# Varying a nanobody against the toxin RelE

A tyrosine on a strand of the bacterial addiction module toxin RelE offers a binder both a flat ring and a polar hydroxyl. Around it lie other aromatic side chains and loops carrying prolines and charged residues. This is the site that the nanobody below covers.

Target sequence: MDDKIIEWIGSSRDDVRRFPRDARRKAGLELRAVQRGQEPTDFKPVPSVGPGVYEIRIHAPDAFRVFYVAKFEEAIYVLHAFQKKTQKTARRDIETGRQRYRTAQHRRQTQR

Starting nanobody: EVQLVESGGGVVQPGGSLRLSCAASGFEIEYFNMEWVRQAPGKGPEWVSSIIIDRGKTLYADSVKGRFTISRDNSKNTLYLQMNSLRPEDTALYYCARGTQFGARYSAGLYKYSSQGTLVTVSS

All structures and binding effects here come from computation, and none is an experimental result.

The tyrosine is target Tyr54, met by binder Tyr31, Phe32 and Gln101. Residues are numbered sequentially along each chain, without an antibody numbering scheme. Each step mutates the parent sequence, the best design so far, and is compared with it.

## Step 1: D54W

Binder Asp54, in CDR2, only grazes target Lys71. With tryptophan here, the nanobody is predicted to bind worse, and the mutation is dropped. No reliable pose emerges, and so faint an original contact does little to explain the loss.

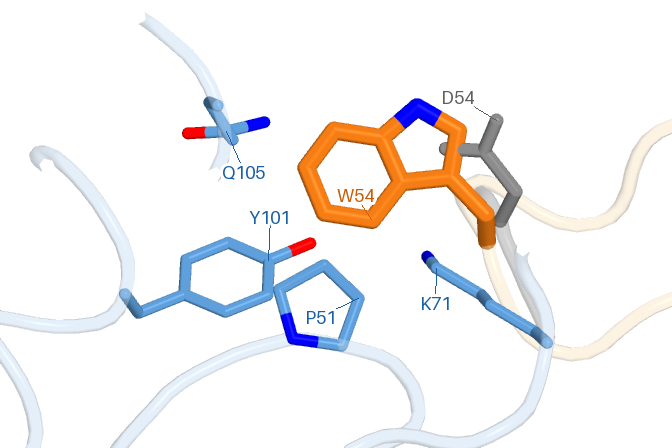
D54W overlaid on the parent pose, with the old side chain gray, the new one orange and target residues, including Pro51 and Lys71, blue. Only one of the repeated predictions is pictured each time, with dashes for its possible hydrogen bonds; the text goes by what most predictions agree on, which may be fewer bonds.

## Step 2: F32I and Q101Y

Binder Phe32 rests against target Phe43, Pro45 and Tyr54. Binder Gln101 touches target Tyr54 and Tyr68, hydrogen bonds to Tyr68 and shares a backbone hydrogen bond with Lys71. The double mutant is predicted to bind far worse. Its placement is uncertain, and this step cannot separate the two mutations.

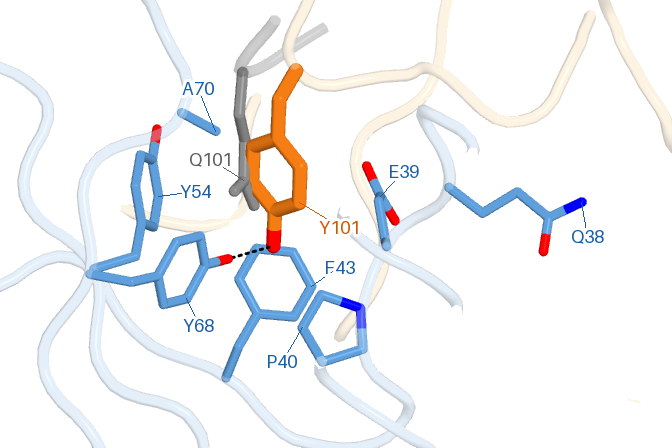
Q101Y near target Phe43, Tyr54 and Tyr68.

## Step 3: F32I

Now only binder Phe32 changes, opposite target Phe43, Pro45 and Tyr54. Predicted binding is again far weaker, so F32I could account for step 2 by itself. There is no dependable pose, but isoleucine probably cannot match a flat ring's fit against this aromatic patch.

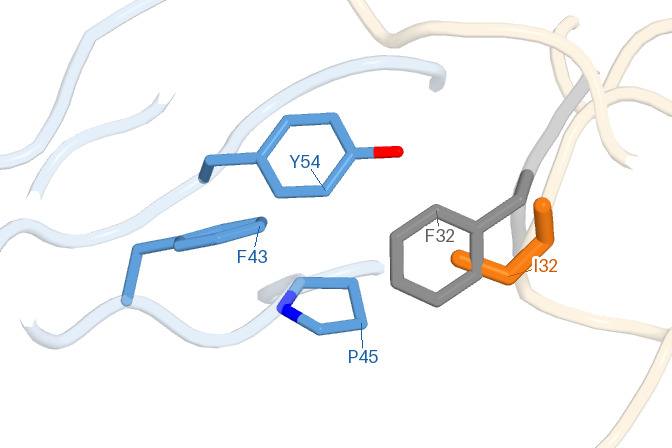
F32I facing target Phe43, Pro45 and Tyr54.

## Step 4: I53Q and R105N

Binder Ile53 touches target Gly52, while binder Arg105 lies against the similarly charged target Lys4. This variant is predicted to bind more weakly and has no settled pose. Losing hydrophobic contact at 53 may outweigh any relief of repulsion, though neither mutation is isolated.

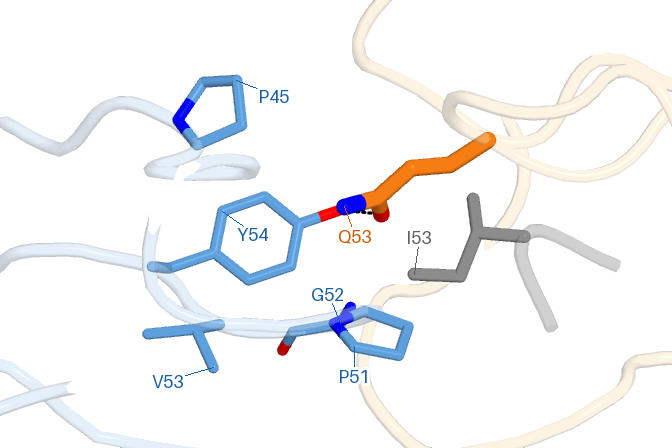
I53Q beside target Pro51, Gly52 and Tyr54.

## Step 5: Y31W

In CDR1, binder Tyr31 leans on target Pro45 and Pro47 and makes a backbone hydrogen bond to Tyr54. The prediction for tryptophan is worse binding. Its contacts are unresolved, but the larger ring may sit less neatly on the prolines.

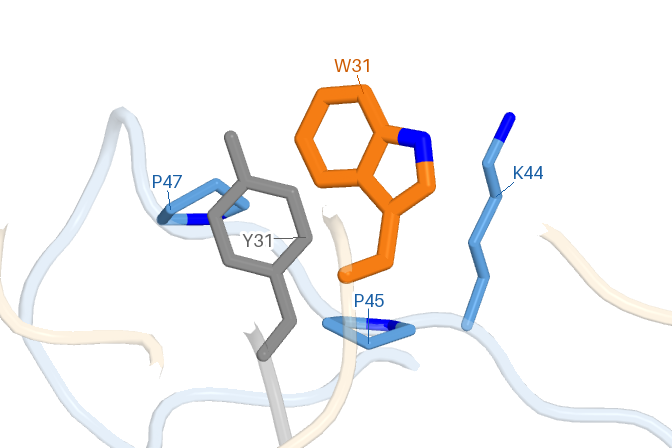
Y31W by target Lys44, Pro45 and Pro47.

## Step 6: Y31R and F32R

Arginines replace both binder rings that cover target Phe43, Pro45, Pro47 and Tyr54. The result is predicted to bind far more weakly, with no clear pose. Flexible, charged side chains are plausibly a poor match for this largely nonpolar surface.

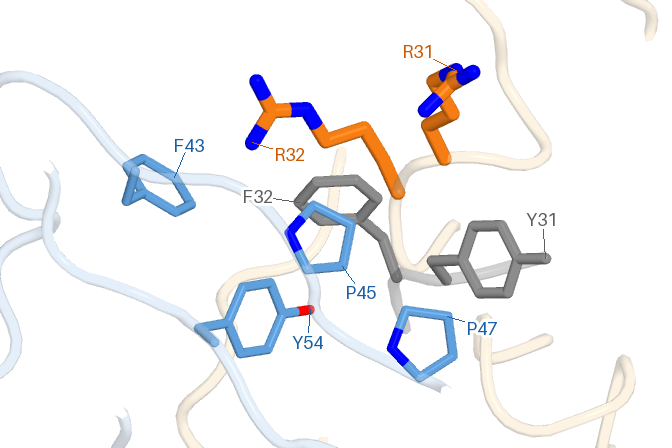
Y31R and F32R with target Phe43, Pro45, Pro47 and Tyr54.

## Step 7: K57R and Q101T

Binder Lys57 has no lasting target contact, whereas Gln101 reaches target Tyr54, Tyr68 and Lys71. Together the mutations are predicted to worsen binding. Threonine may be too short to reach the tyrosines, a tentative reading given the paired change and an unreliable pose.

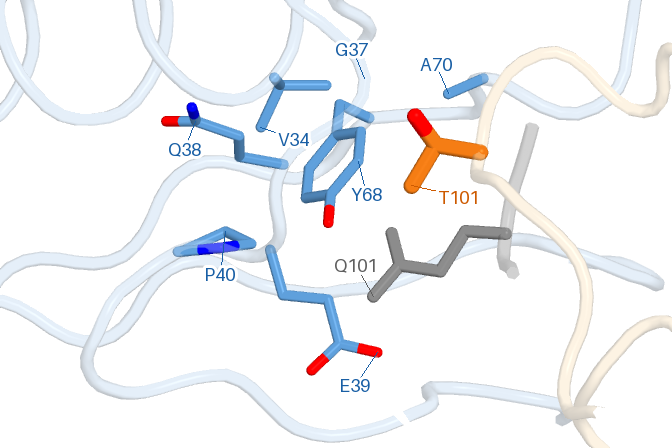
Q101T near target Gly37, Glu39 and Tyr68.

## Step 8: D54W and Q101W

Tryptophans replace binder Asp54, at the edge of target Lys71, and binder Gln101, against target Tyr54 and Tyr68. The variant is predicted to bind far worse, leaving the starting design as the parent sequence. The loss exceeds that of D54W alone, suggesting that Trp101 is too bulky, although no firm pose shows this.

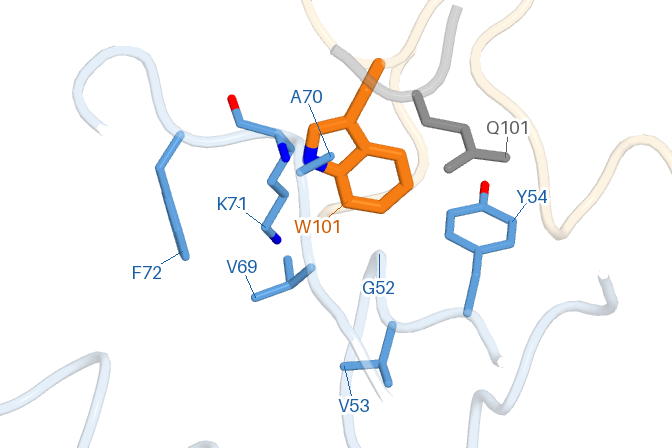
Q101W overlaid on the parent pose, near target Tyr54, Ala70 and Lys71.

## Step 9: Q101M and A104G

Binder Gln101 gives up the amide beside its hydrogen bond partner, target Tyr68, and binder Ala104, which has no steady contact, loses its methyl group. This design is predicted to bind far more tightly and becomes the parent sequence.

Met101 lies against target Gly37, Glu39, Phe43, Tyr54 and Tyr68, and its backbone now bonds to Gly37 instead of Lys71. Binder Phe102 trades target Val34, Gln38 and Ala70 for Lys4 and Arg36, while binder Asp54 settles against Lys71. A slender, nonpolar methionine probably suits the aromatic cluster, but glycine may also help CDR3 rearrange, so the credit belongs to the pair.

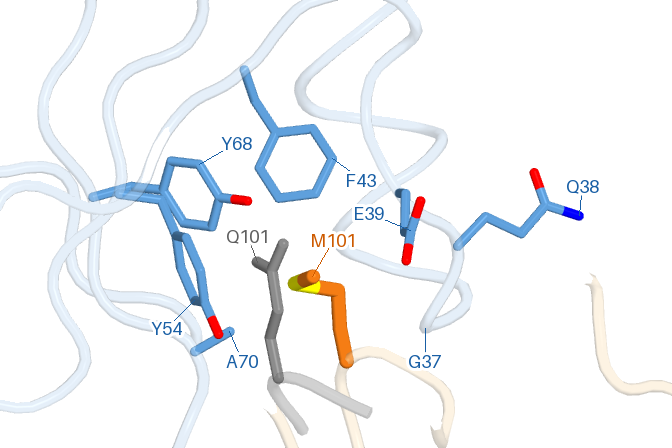
Q101M among target Gly37, Glu39, Phe43, Tyr54 and Tyr68.

## Step 10: Y31I

Binder Tyr31 still covers target Pro45 and Pro47. Far weaker binding is predicted with isoleucine, and the complex cannot be placed with confidence. Prolines often stack well on aromatic faces, and together with step 5 this suggests a preference for a ring of tyrosine's size.

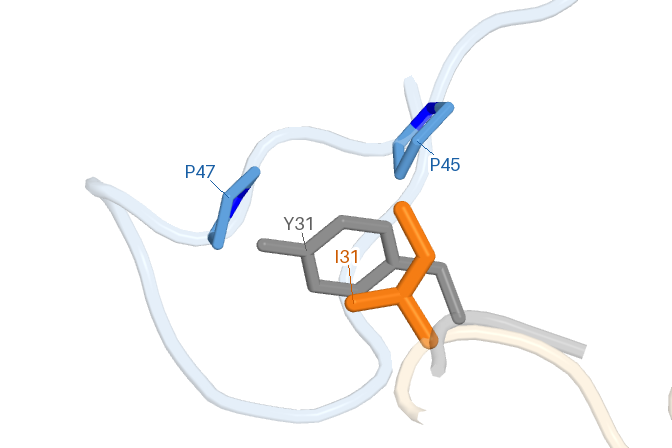
Y31I beside target Pro45 and Pro47.

## Step 11: I53Y

In the current parent sequence, binder Ile53 contacts target Gly52, Tyr54 and Lys71. The tyrosine variant is predicted to bind far worse. Its geometry is uncertain, but a long, rigid ring may not fit where a compact aliphatic group does.

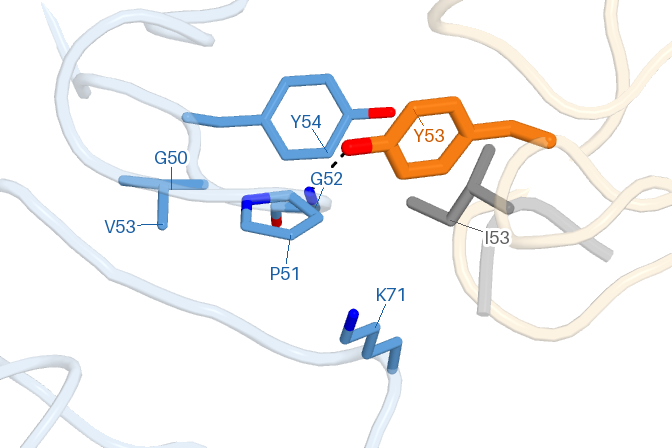
I53Y near target Gly52, Tyr54 and Lys71.

## Step 12: R98N

Binder Arg98 forms a salt bridge with target Glu39. Changing it to asparagine gives a design predicted to bind far more weakly. No trustworthy pose results, though a short, neutral side chain would presumably forfeit the charge pair.

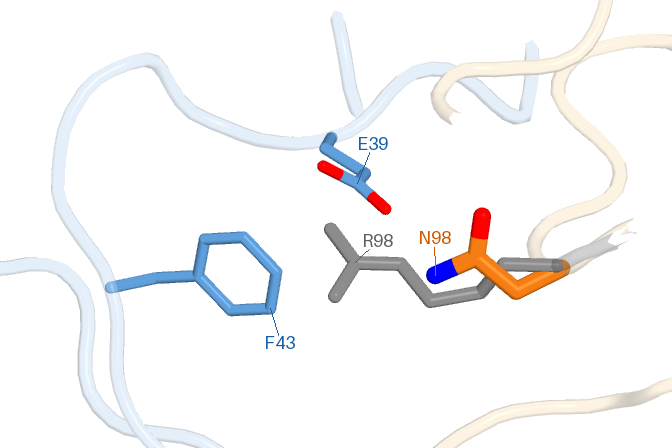
R98N overlaid on the parent pose, with target Glu39 and Phe43.

## Step 13: R98I and M101R

These mutations remove the binder arginine paired with target Glu39 and put another in place of Met101, among the target's aromatic rings. Predicted binding is far worse, with the pose unresolved. Arginine at 101 apparently cannot make up for the lost salt bridge and may carry its own cost.

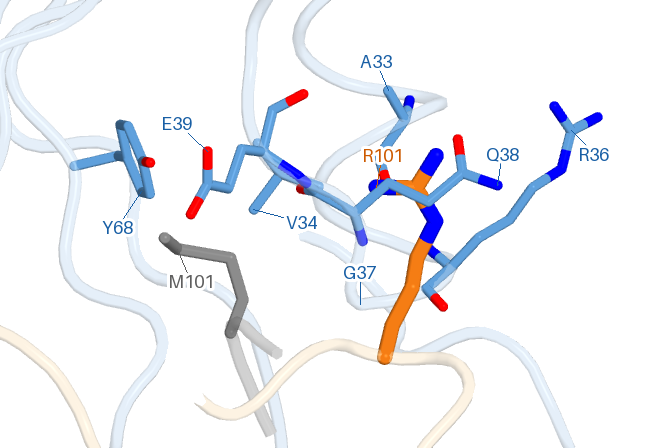
M101R overlaid on the parent pose, near target Gly37, Glu39 and Tyr68.

## Step 14: I53Y and F102S

Binder Ile53 meets target Gly52, Tyr54 and Lys71, and binder Phe102 meets Lys4, Arg36 and Gly37. The combination is predicted to bind far more weakly and yields no convincing pose. Since I53Y alone is already very costly, this says little about serine.

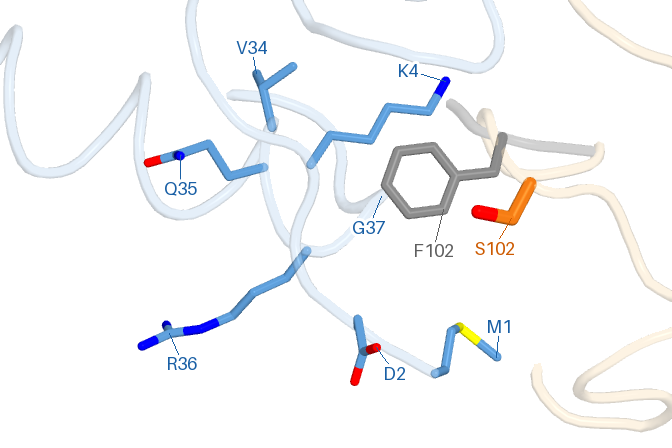
F102S overlaid on the parent pose, by target Lys4, Arg36 and Gly37.

## Step 15: F32M and I53L

Both mutations keep hydrophobic character: binder Phe32 faces target Phe43, Pro45 and Tyr54, and binder Ile53 faces Gly52, Tyr54 and Lys71. The variant is predicted to bind far worse and is set aside.

Met32 loses target Pro45, and Leu53 loses Gly52. Elsewhere, binder Met101 leaves target Phe43, binder Asp54 loses its packing and salt bridge with Lys71, and binder Phe102 gains Gln35. The aromatic cluster may loosen without the ring at 32, but this step alone cannot assign the loss.

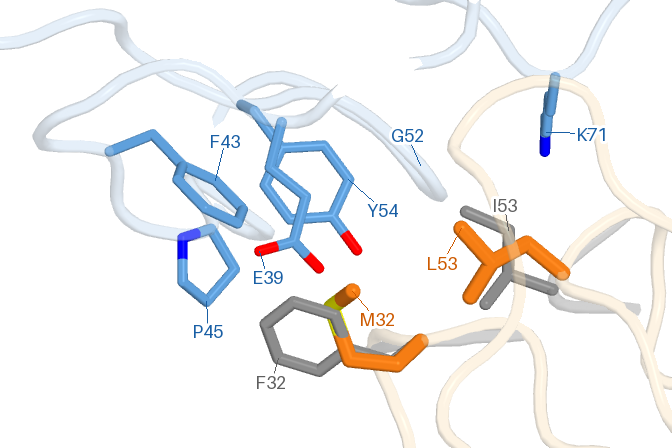
F32M and I53L with target Phe43, Pro45, Gly52, Tyr54 and Lys71.

## Step 16: F102S

Here the only change is to binder Phe102, which lies along target Lys4, Arg36 and Gly37. The serine variant is predicted to bind far more weakly. Ser102 hydrogen bonds to Lys4, but binder Met101 loses both its packing and its backbone bond with Gly37. The ring therefore seems to help hold its neighbor in place.

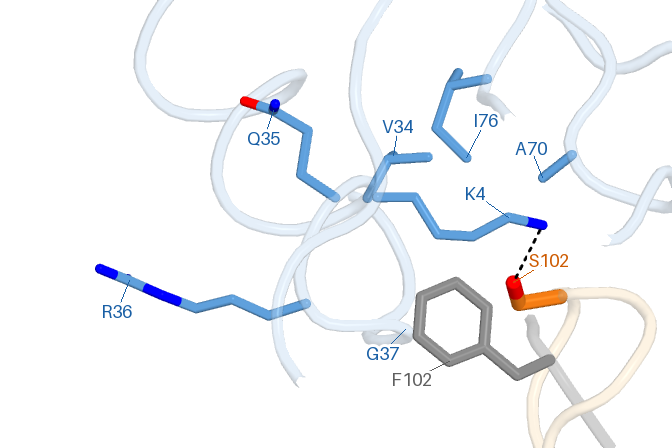
F102S near target Lys4, Gln35, Arg36 and Gly37.

## Step 17: Y31W and R98S

This step alters binder Tyr31, on the target prolines, and binder Arg98, paired with target Glu39. Far worse binding is predicted, without a well-defined pose. Y31W was unfavorable in the earlier parent sequence, and removing the salt bridge probably adds to that cost.

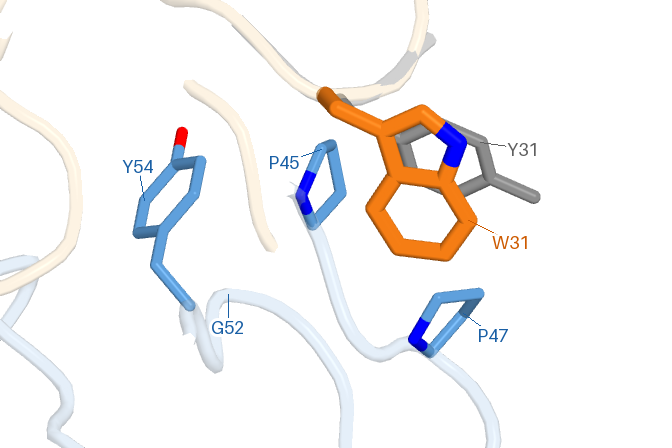
Y31W overlaid on the parent pose, with target Pro45, Pro47 and Tyr54.

## Step 18: I53L

Binder Ile53, touching target Gly52, Tyr54 and Lys71, changes to its isomer leucine. The design is predicted to bind better, and the mutation is kept.

Leu53 retains Tyr54 and Lys71 but not Gly52, and binder Asp54 loses its packing and salt bridge with Lys71. These contacts do not explain the gain, though leucine's shape may fit more comfortably. The result also points to F32M as the source of the loss in step 15.

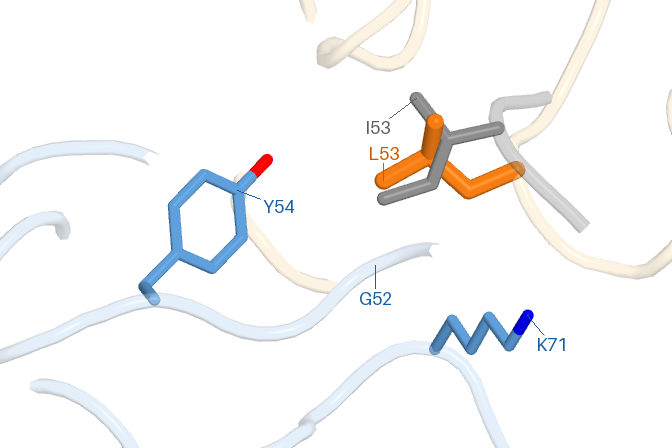
I53L beside target Gly52, Tyr54 and Lys71.

## What RelE wants from a binder

The best design carries I53L, Q101M and A104G. It is predicted to bind far more tightly than the start, with moderate confidence in the modelled interface.

Final nanobody: EVQLVESGGGVVQPGGSLRLSCAASGFEIEYFNMEWVRQAPGKGPEWVSSIILDRGKTLYADSVKGRFTISRDNSKNTLYLQMNSLRPEDTALYYCARGTMFGGRYSAGLYKYSSQGTLVTVSS

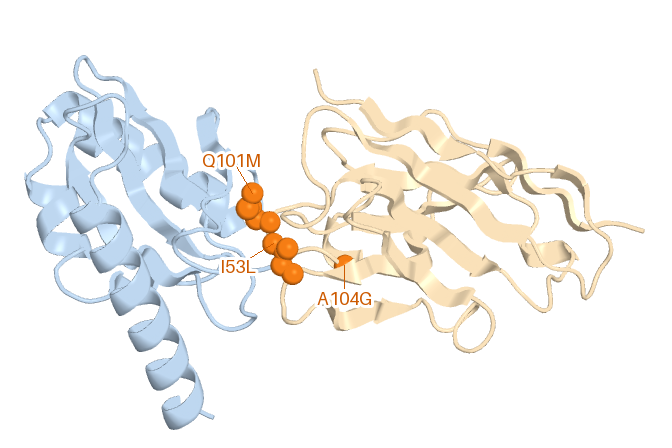
The final complex, with the target pale blue, the binder pale orange and side chains that differ from the start as orange spheres.

The predictions favor nonpolar packing around target Phe43, Tyr54 and Tyr68, supplied by binder Phe32, Leu53 and Met101, the last introduced together with Gly104. On the flanks, they favor binder Tyr31 on the target prolines and Phe102 against target Met1, Lys4 and the stretch from Gln35 to Gly37. Target Glu39 pairs with binder Arg98 and Lys112, of which only Arg98 is varied here.

The changes to avoid, by these predictions, are removing the rings at binder positions 31, 32 or 102, neutralizing position 98, and placing tryptophan at 31, 54 or 101 or tyrosine at 53. Shape appears to matter as much as hydrophobicity: isoleucine and methionine cannot stand in for Phe32, while moving a single branch at position 53 improves predicted binding.